Biochemist: The target is a nucleotidyltransferase domain-containing protein from bacteria, possibly one domain of a longer chain. Target sequence: MVHRIVERFGPEKIILFGSHARGDAGPDSDVDLLVVMPVTGSKRDKMVEIGVALHDIPLPKDIIVTTPEDFEWRKEIVGTIERSAVQEGKVLYARTEYGAIHAPRSRVRAHSPSAA
The binder is an antibody Fv, numbered sequentially along each chain. Starting heavy-chain and light-chain sequences: VH: EVQLQESGPSLVKPSQTLSLTCSVTGDSVTNDLWSWIRKFPGNKLEYMGYISQSASVYYHPSLKSRISITRDTSKNQHYLQLSSVTTEDTATYYCANGPLAYWGEGTLVTVSA VL: DIVLTQSPATLSVTPGDSVSLSCRASQSVDDYLHWYQQKSHESPRLLIKYISQRASGIPSRFSGSGSGTDFTLSINSVETEDFGMYFCQQSNTRQLTFGGGTKLEIK
Where does it sit?

Structural biologist: Every structure and every outcome here is computed; nothing has been measured. In the model, the antibody covers target helix residues including Lys43, Arg44, Trp73, Arg74, Glu76 and Arg83, plus a loop from Ile77 to Thr80. The surface mixes positive charge, one exposed acid at Glu76, and greasy patches at Trp73 and Ile77. Heavy-chain CDR-H1 and CDR-H2 face Glu76, Arg83 and the loop, heavy-chain Pro99 touches Ile77, and the light-chain lies over Arg74 and Trp73.

Biochemist: Take heavy-chain Q53P with light-chain R94K. Gln53 is in CDR-H2, and Arg94 is in CDR-L3. How does the pair do?

Structural biologist: The candidate ranks better than the start, so both replacements are carried forward. Gln53 hydrogen-bonds to target Glu76 and Arg83; Pro53 gives up those bonds and only rests against Glu76. Lys94 still lies on Trp73, as Arg94 did. Heavy-chain Asn31 gains a side-chain hydrogen bond to Arg83, which may offset part of the loss. The pair can't be split into separate credits.

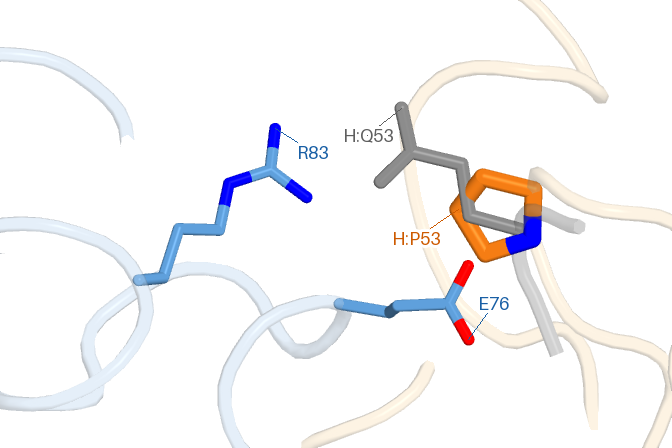
Heavy-chain Q53P near target Glu76 and Arg83, with the old side chain gray, the new one orange and the target blue. Dashes in these pictures mark polar contacts in a single prediction; the discussion ignores those that don't recur across predictions.

Biochemist: Next, light-chain Y50M alone. Tyr50 is in CDR-L2, at the edge of the site.

Structural biologist: Predicted binding is weaker, and the best design so far stands. Tyr50 only grazes target Thr80, and Met50 has no lasting contact at all. The lost touch is so small that it explains the result only in part.

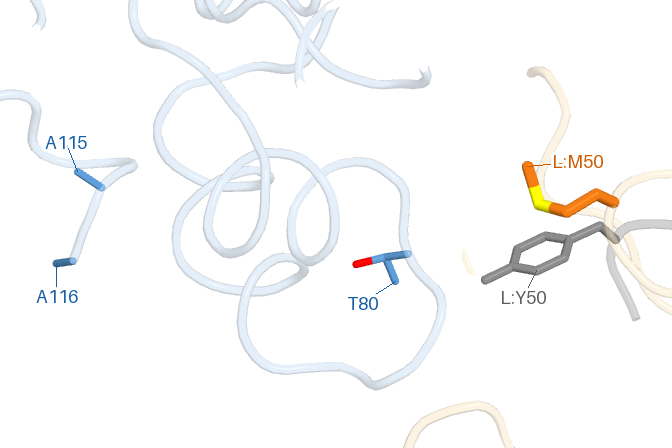
Light-chain Y50M, shown with target Thr80, Ala115 and Ala116.

Biochemist: What about two large aromatics, heavy-chain P99W in CDR-H3 and light-chain T93Y in CDR-L3?

Structural biologist: This candidate ranks worse and is dropped. Trp99 keeps Pro99's contact with target Ile77 and adds Gly79, while Tyr93 does no more than Thr93 beside Trp73 and Arg74. Light-chain Asp30 and Asp31 even pick up polar contacts with Ser42 and Arg44. However, heavy-chain Ser54 loses both of its hydrogen bonds to Glu76. Perhaps the added bulk shifts the heavy-chain slightly, though which aromatic is responsible remains open.

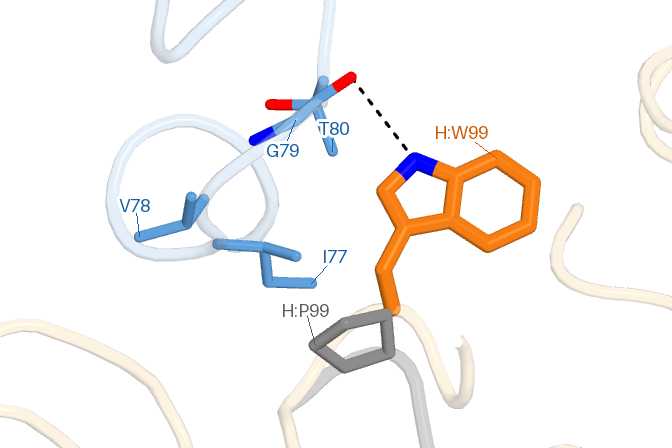
Heavy-chain P99W beside target Ile77, Val78, Gly79 and Thr80.

Biochemist: Now CDR-H1, with heavy-chain D32V/L33M. Asp32 faces Val78, and Leu33 lies between Glu76 and Ile77.

Structural biologist: Worse again in the ranking, so neither replacement is kept. The Asp32 side chain hydrogen-bonds to the backbone of target Val78; Val32 still touches Val78 but cannot make that bond. Met33 holds on to Ile77 and loses Glu76, and Asn31 drops its side-chain bond to Arg83. Losing a polar partner is a likely part of the cause, but the two replacements are not separated.

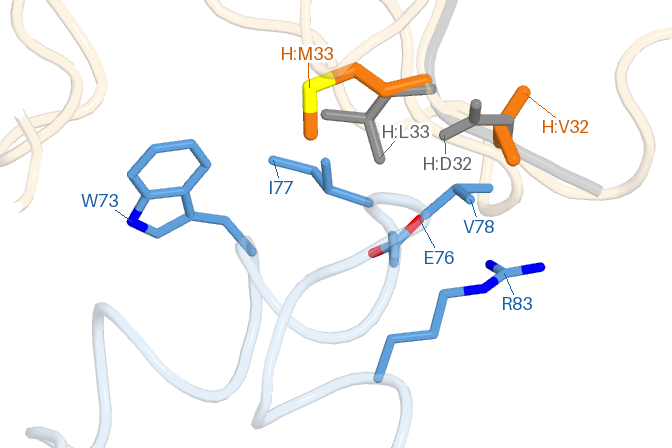
Heavy-chain D32V/L33M with target Trp73, Glu76, Ile77, Val78 and Arg83.

Biochemist: Consider heavy-chain Y50P in CDR-H2 together with light-chain Y32R in CDR-L1. Tyr50 brushes Trp73, while Tyr32 sits over Arg74 and hydrogen-bonds to Lys43.

Structural biologist: Predicted binding drops, and the best design so far is unchanged. Pro50 loses the light touch on target Trp73. Arg32 forms salt bridges with Asp70 and Glu82, yet it also brings positive charge close to Lys43 and Arg74. That repulsion plausibly outweighs the new bridges, though Y50P may share the blame.

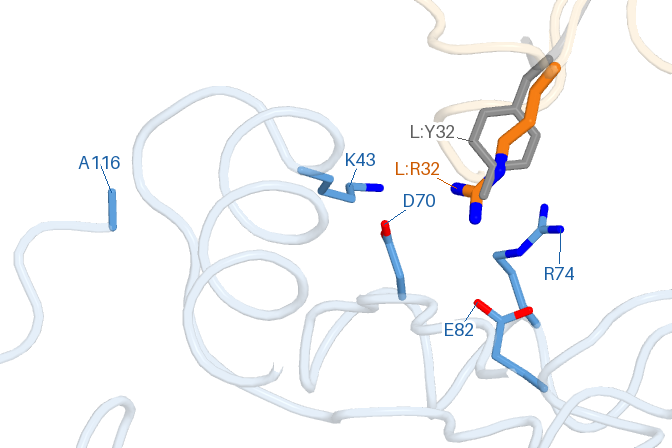
Light-chain Y32R among target Lys43, Asp70, Arg74, Glu82 and Ala116.

Biochemist: A gentler change at the same CDR-H1 position: heavy-chain D32N, paired with light-chain S91G in CDR-L3.

Structural biologist: It still ranks worse. Asn32 stays against target Val78 but loses the hydrogen bond to its backbone, although asparagine is polar. Gly91 keeps the backbone hydrogen bond to Arg74, since that bond never depended on the serine side chain. Light-chain Asp31 gains a salt bridge with Arg44, which doesn't rescue the candidate. The lost bond at position 32 is the clearest difference, but the pair was tested only together.

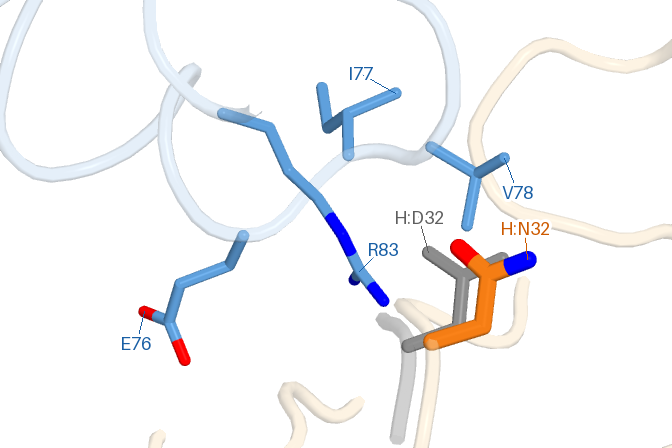
Heavy-chain D32N near target Glu76, Ile77, Val78 and Arg83.

Biochemist: Light-chain T93F, on its own?

Structural biologist: Weaker predicted binding, so Thr93 remains. Thr93 lightly touches target Trp73 and Arg74; Phe93 touches only Trp73, and no more firmly. An aromatic ring next to a tryptophan sounds attractive, but here it gains no real contact. The contacts offer little further explanation.

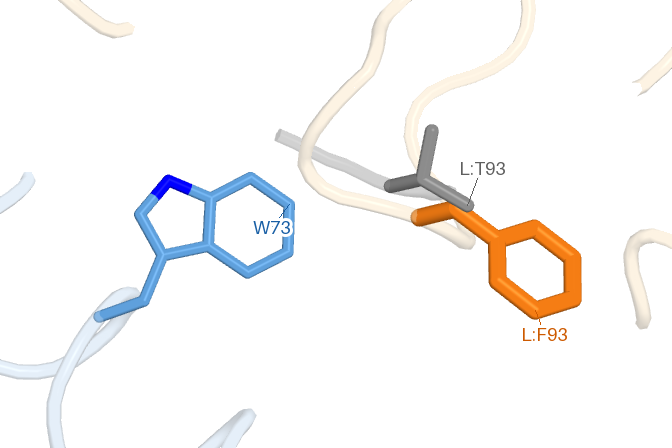
Light-chain T93F beside target Trp73.

Biochemist: And heavy-chain L33W, also alone?

Structural biologist: The ranking falls, and Leu33 stays. Trp33 reaches target Trp73 and keeps Ile77, but it no longer touches Glu76, and the neighbouring Ser54 loses its backbone hydrogen bond to Glu76. The larger ring probably takes more room than this spot allows without disturbing CDR-H2.

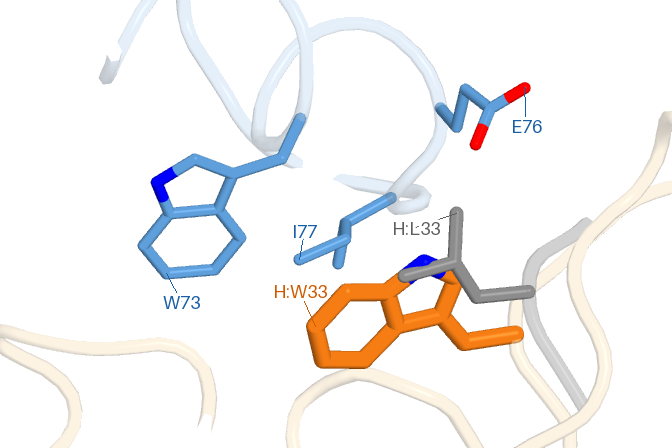
Heavy-chain L33W with target Trp73, Glu76 and Ile77.

Biochemist: Heavy-chain S52G in CDR-H2 comes with light-chain Y50K in CDR-L2. Ser52 hydrogen-bonds to Glu76.

Structural biologist: That candidate ranks worse too. Gly52 has no side chain to bond with and only grazes target Glu76, and Ser54 loses its backbone bond there. Lys50 has no steady contact, whereas Tyr50 at least reached Thr80. Both sites lose something, so the drop can't be assigned to one.

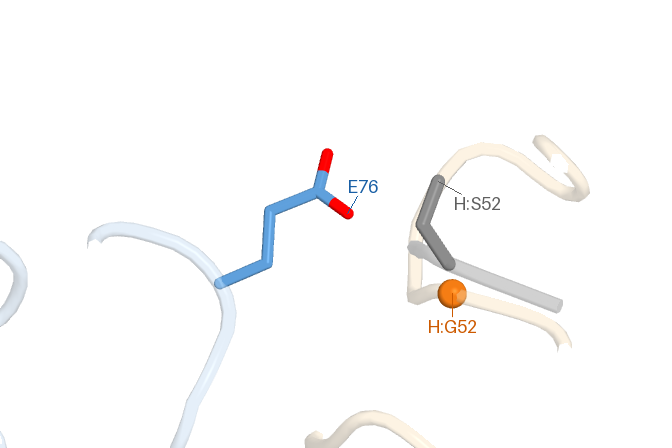
Heavy-chain S52G next to target Glu76.

Biochemist: Same heavy-chain position, different residue: S52A, now with light-chain S91D.

Structural biologist: Predicted binding is stronger, and both replacements join the best design so far. Ala52 also gives up the hydrogen bond to target Glu76, but its methyl group rests against that residue. Asp91 keeps the backbone hydrogen bond to Arg74 and adds a salt bridge to it. Opposite charges meeting there are a reasonable source of the gain, though S52A was never tested apart from it.

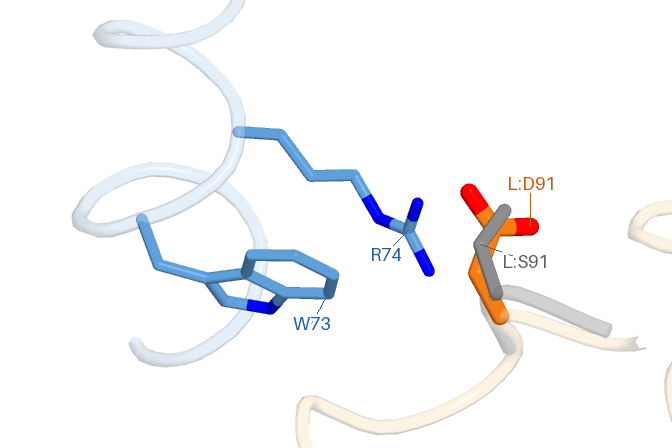
Light-chain S91D facing target Trp73 and Arg74.

Biochemist: From that design, light-chain D30L/D91W replaces two acids, one in CDR-L1 and one in CDR-L3.

Structural biologist: It ranks worse, so both acids stay. Leu30 loses Asp30's hydrogen bond to target Ser42. Trp91 lies on Trp73 and Ile77 but gives up the salt bridge to Arg74. Elsewhere, heavy-chain Pro99 leaves Ile77 and light-chain Tyr32 loses its bond to Lys43. Greasy contact seems a poor exchange for negative charge beside these basic residues, with the two effects still mixed.

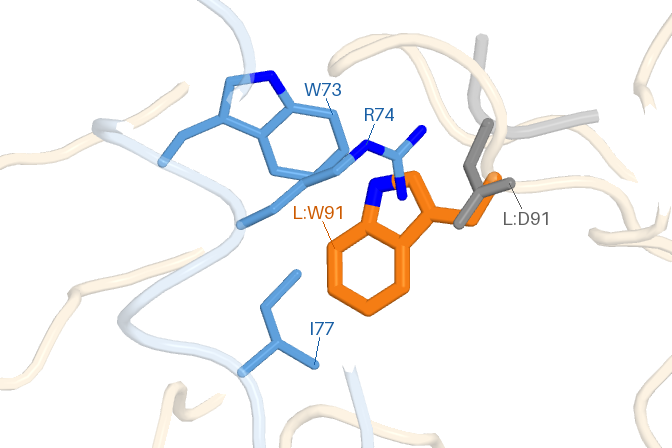
Light-chain D91W with target Trp73, Arg74 and Ile77.

Biochemist: How about heavy-chain Y50K with light-chain D30S?

Structural biologist: Far worse. Lys50 merely brushes target Trp73 and Ile77, and Ser30 has no steady contact where Asp30 bonded to Ser42. Tyr32 also comes away from Lys43. Another positive charge on the binder and one fewer negative charge suit this basic surface badly, but the visible contact changes look too modest for so large a fall.

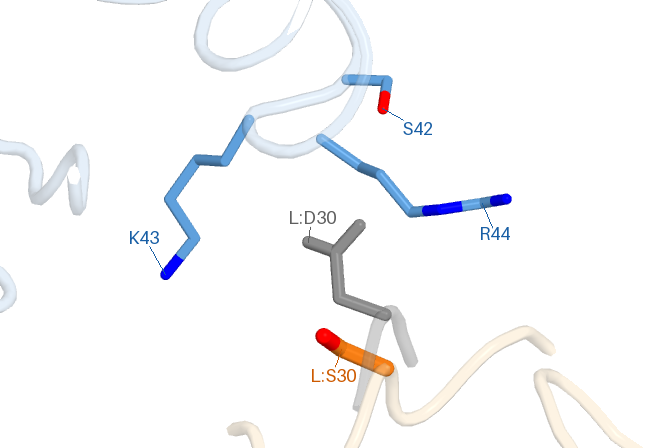
Light-chain D30S near target Ser42, Lys43 and Arg44.

Biochemist: Two CDR-L3 changes next: light-chain N92W/K94D. Asn92 uses its backbone to bond Arg74, and Lys94 lies on Trp73.

Structural biologist: Also far worse; the prediction no longer settles on a trustworthy way of docking. There are therefore no reliable new contacts to read. A bulky ring and a reversed charge arrive together, so which one does the damage is unknown.

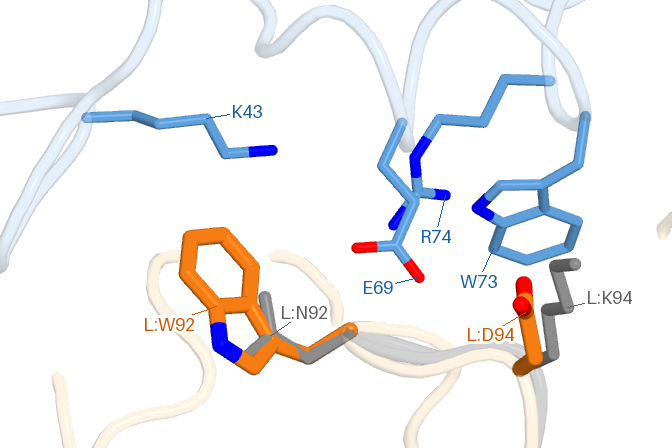
Light-chain N92W/K94D laid onto the earlier design's pose, with target Lys43, Glu69, Trp73 and Arg74.

Biochemist: Heavy-chain L33Y with light-chain K94R?

Structural biologist: Another very large drop, again without a dependable binding arrangement. Arg94 was already tolerated in the starting design, so suspicion falls on Tyr33, a bigger and more polar residue than the leucine that lies on target Ile77. That remains an inference, since the two were changed together.

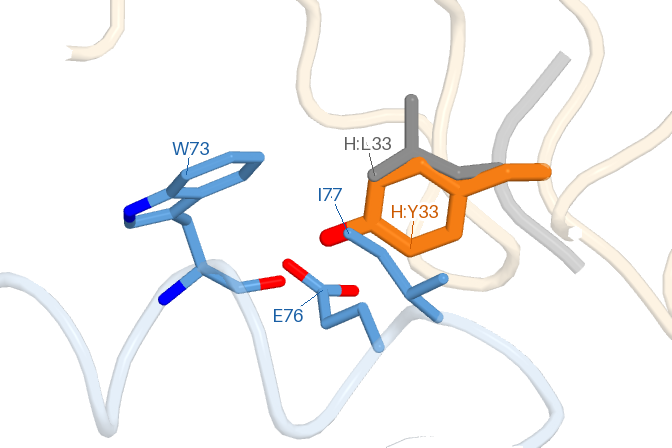
Heavy-chain L33Y laid onto the earlier design's pose, with target Trp73, Glu76 and Ile77.

Biochemist: Light-chain D30W by itself?

Structural biologist: It ranks worse than the best design so far, which keeps Asp30. Trp30 spreads over target Lys43 and Arg44, but the hydrogen bond to Ser42 goes, and Tyr32 loses all contact with Lys43. The large ring likely displaces its neighbour's interactions.

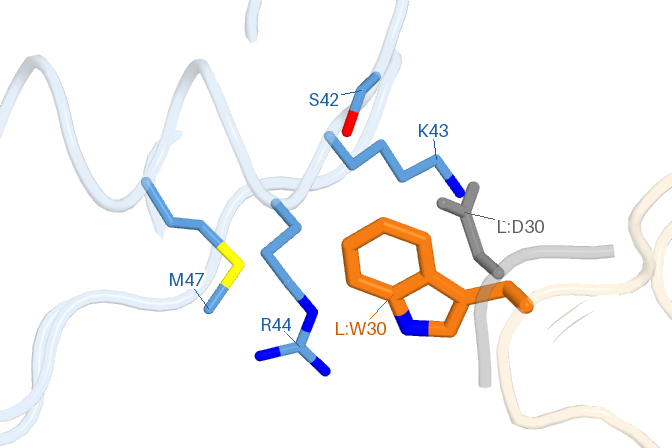
Light-chain D30W among target Ser42, Lys43, Arg44 and Met47.

Biochemist: Back to CDR-H3, with heavy-chain P99L alone.

Structural biologist: This one ranks better and is carried forward. Leu99 keeps Pro99's contact with target Ile77 and extends to Gly79. A mid-sized, greasy side chain appears to suit the spot. Trp99 made the same two contacts in a weaker candidate, so contact alone doesn't decide the matter.

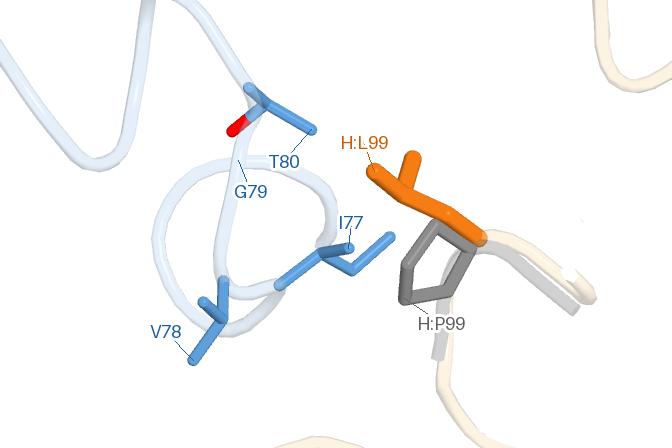
Heavy-chain P99L beside target Ile77, Val78, Gly79 and Thr80.

Biochemist: And light-chain L96Y, at the end of CDR-L3?

Structural biologist: Predicted binding is about the same, so Leu96 is retained. Tyr96 lies more fully on target Trp73, which Leu96 only skims, yet the extra aromatic contact brings no clear benefit.

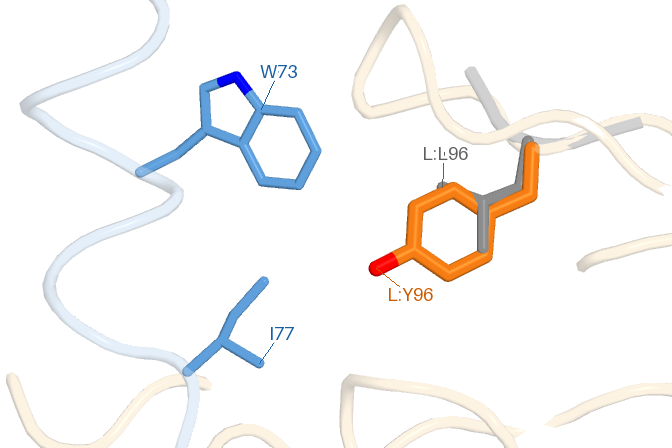
Light-chain L96Y with target Trp73 and Ile77.

Biochemist: Finally, heavy-chain D32G/L33N in CDR-H1?

Structural biologist: Much worse. Asn33 gains hydrogen bonds to the backbone of target Glu76 and Val78, but Gly32 loses Asp32's bond to Val78. Asn31 loses both bonds to Arg83, and Ala52 leaves Glu76. The new polar contacts evidently don't make up for that, and glycine may also loosen the loop.

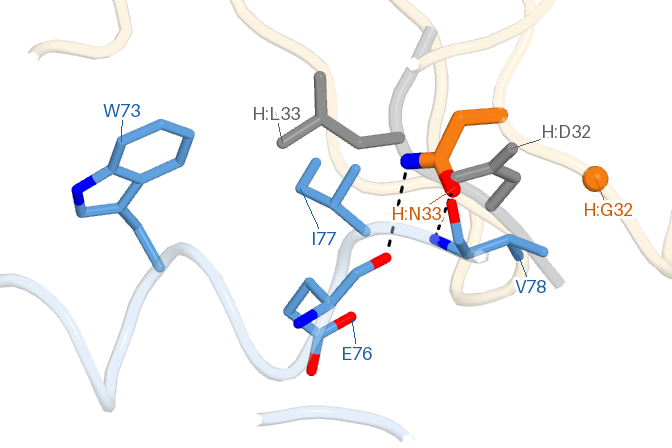
Heavy-chain D32G/L33N with target Trp73, Glu76, Ile77 and Val78.

Biochemist: Which design finishes on top?

Structural biologist: The one carrying heavy-chain S52A/Q53P/P99L and light-chain S91D/R94K, which ranks far better than the start. Its heavy-chain and light-chain sequences: VH: EVQLQESGPSLVKPSQTLSLTCSVTGDSVTNDLWSWIRKFPGNKLEYMGYIAPSASVYYHPSLKSRISITRDTSKNQHYLQLSSVTTEDTATYYCANGLLAYWGEGTLVTVSA VL: DIVLTQSPATLSVTPGDSVSLSCRASQSVDDYLHWYQQKSHESPRLLIKYISQRASGIPSRFSGSGSGTDFTLSINSVETEDFGMYFCQQDNTKQLTFGGGTKLEIK

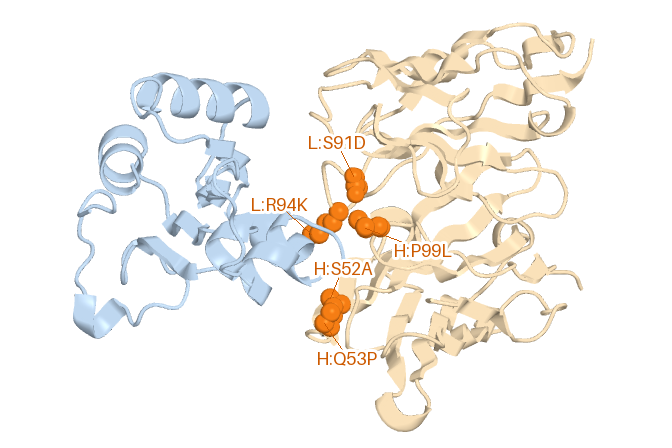
The whole final complex, target pale blue and binder pale orange, with side chains that differ from the start as orange spheres.

Biochemist: So what does this target want from a binder?

Structural biologist: On the heavy-chain, the predictions favor Asp32 bonding to the Val78 backbone; valine, asparagine and glycine all did worse, though always in pairs. They favor Leu33 against Ile77: tryptophan failed alone, and methionine, tyrosine and asparagine failed in company. Leucine at 99 is the clearest single gain. Small Ala52 and Pro53 sit well by Glu76, but each arrived with a partner.

On the light-chain, acids suit the basic patch: Asp91 pairs with Arg74, and Asp30 outperformed tryptophan alone and leucine or serine in pairs. Tyr32 is worth keeping near Lys43 and Arg74, and Lys94 against Trp73. Avoid adding positive charge near the basic residues, or bulky aromatics at light-chain 30 and 93 and heavy-chain 33. Above all, extra contact is no guarantee: several candidates gained some and still ranked worse.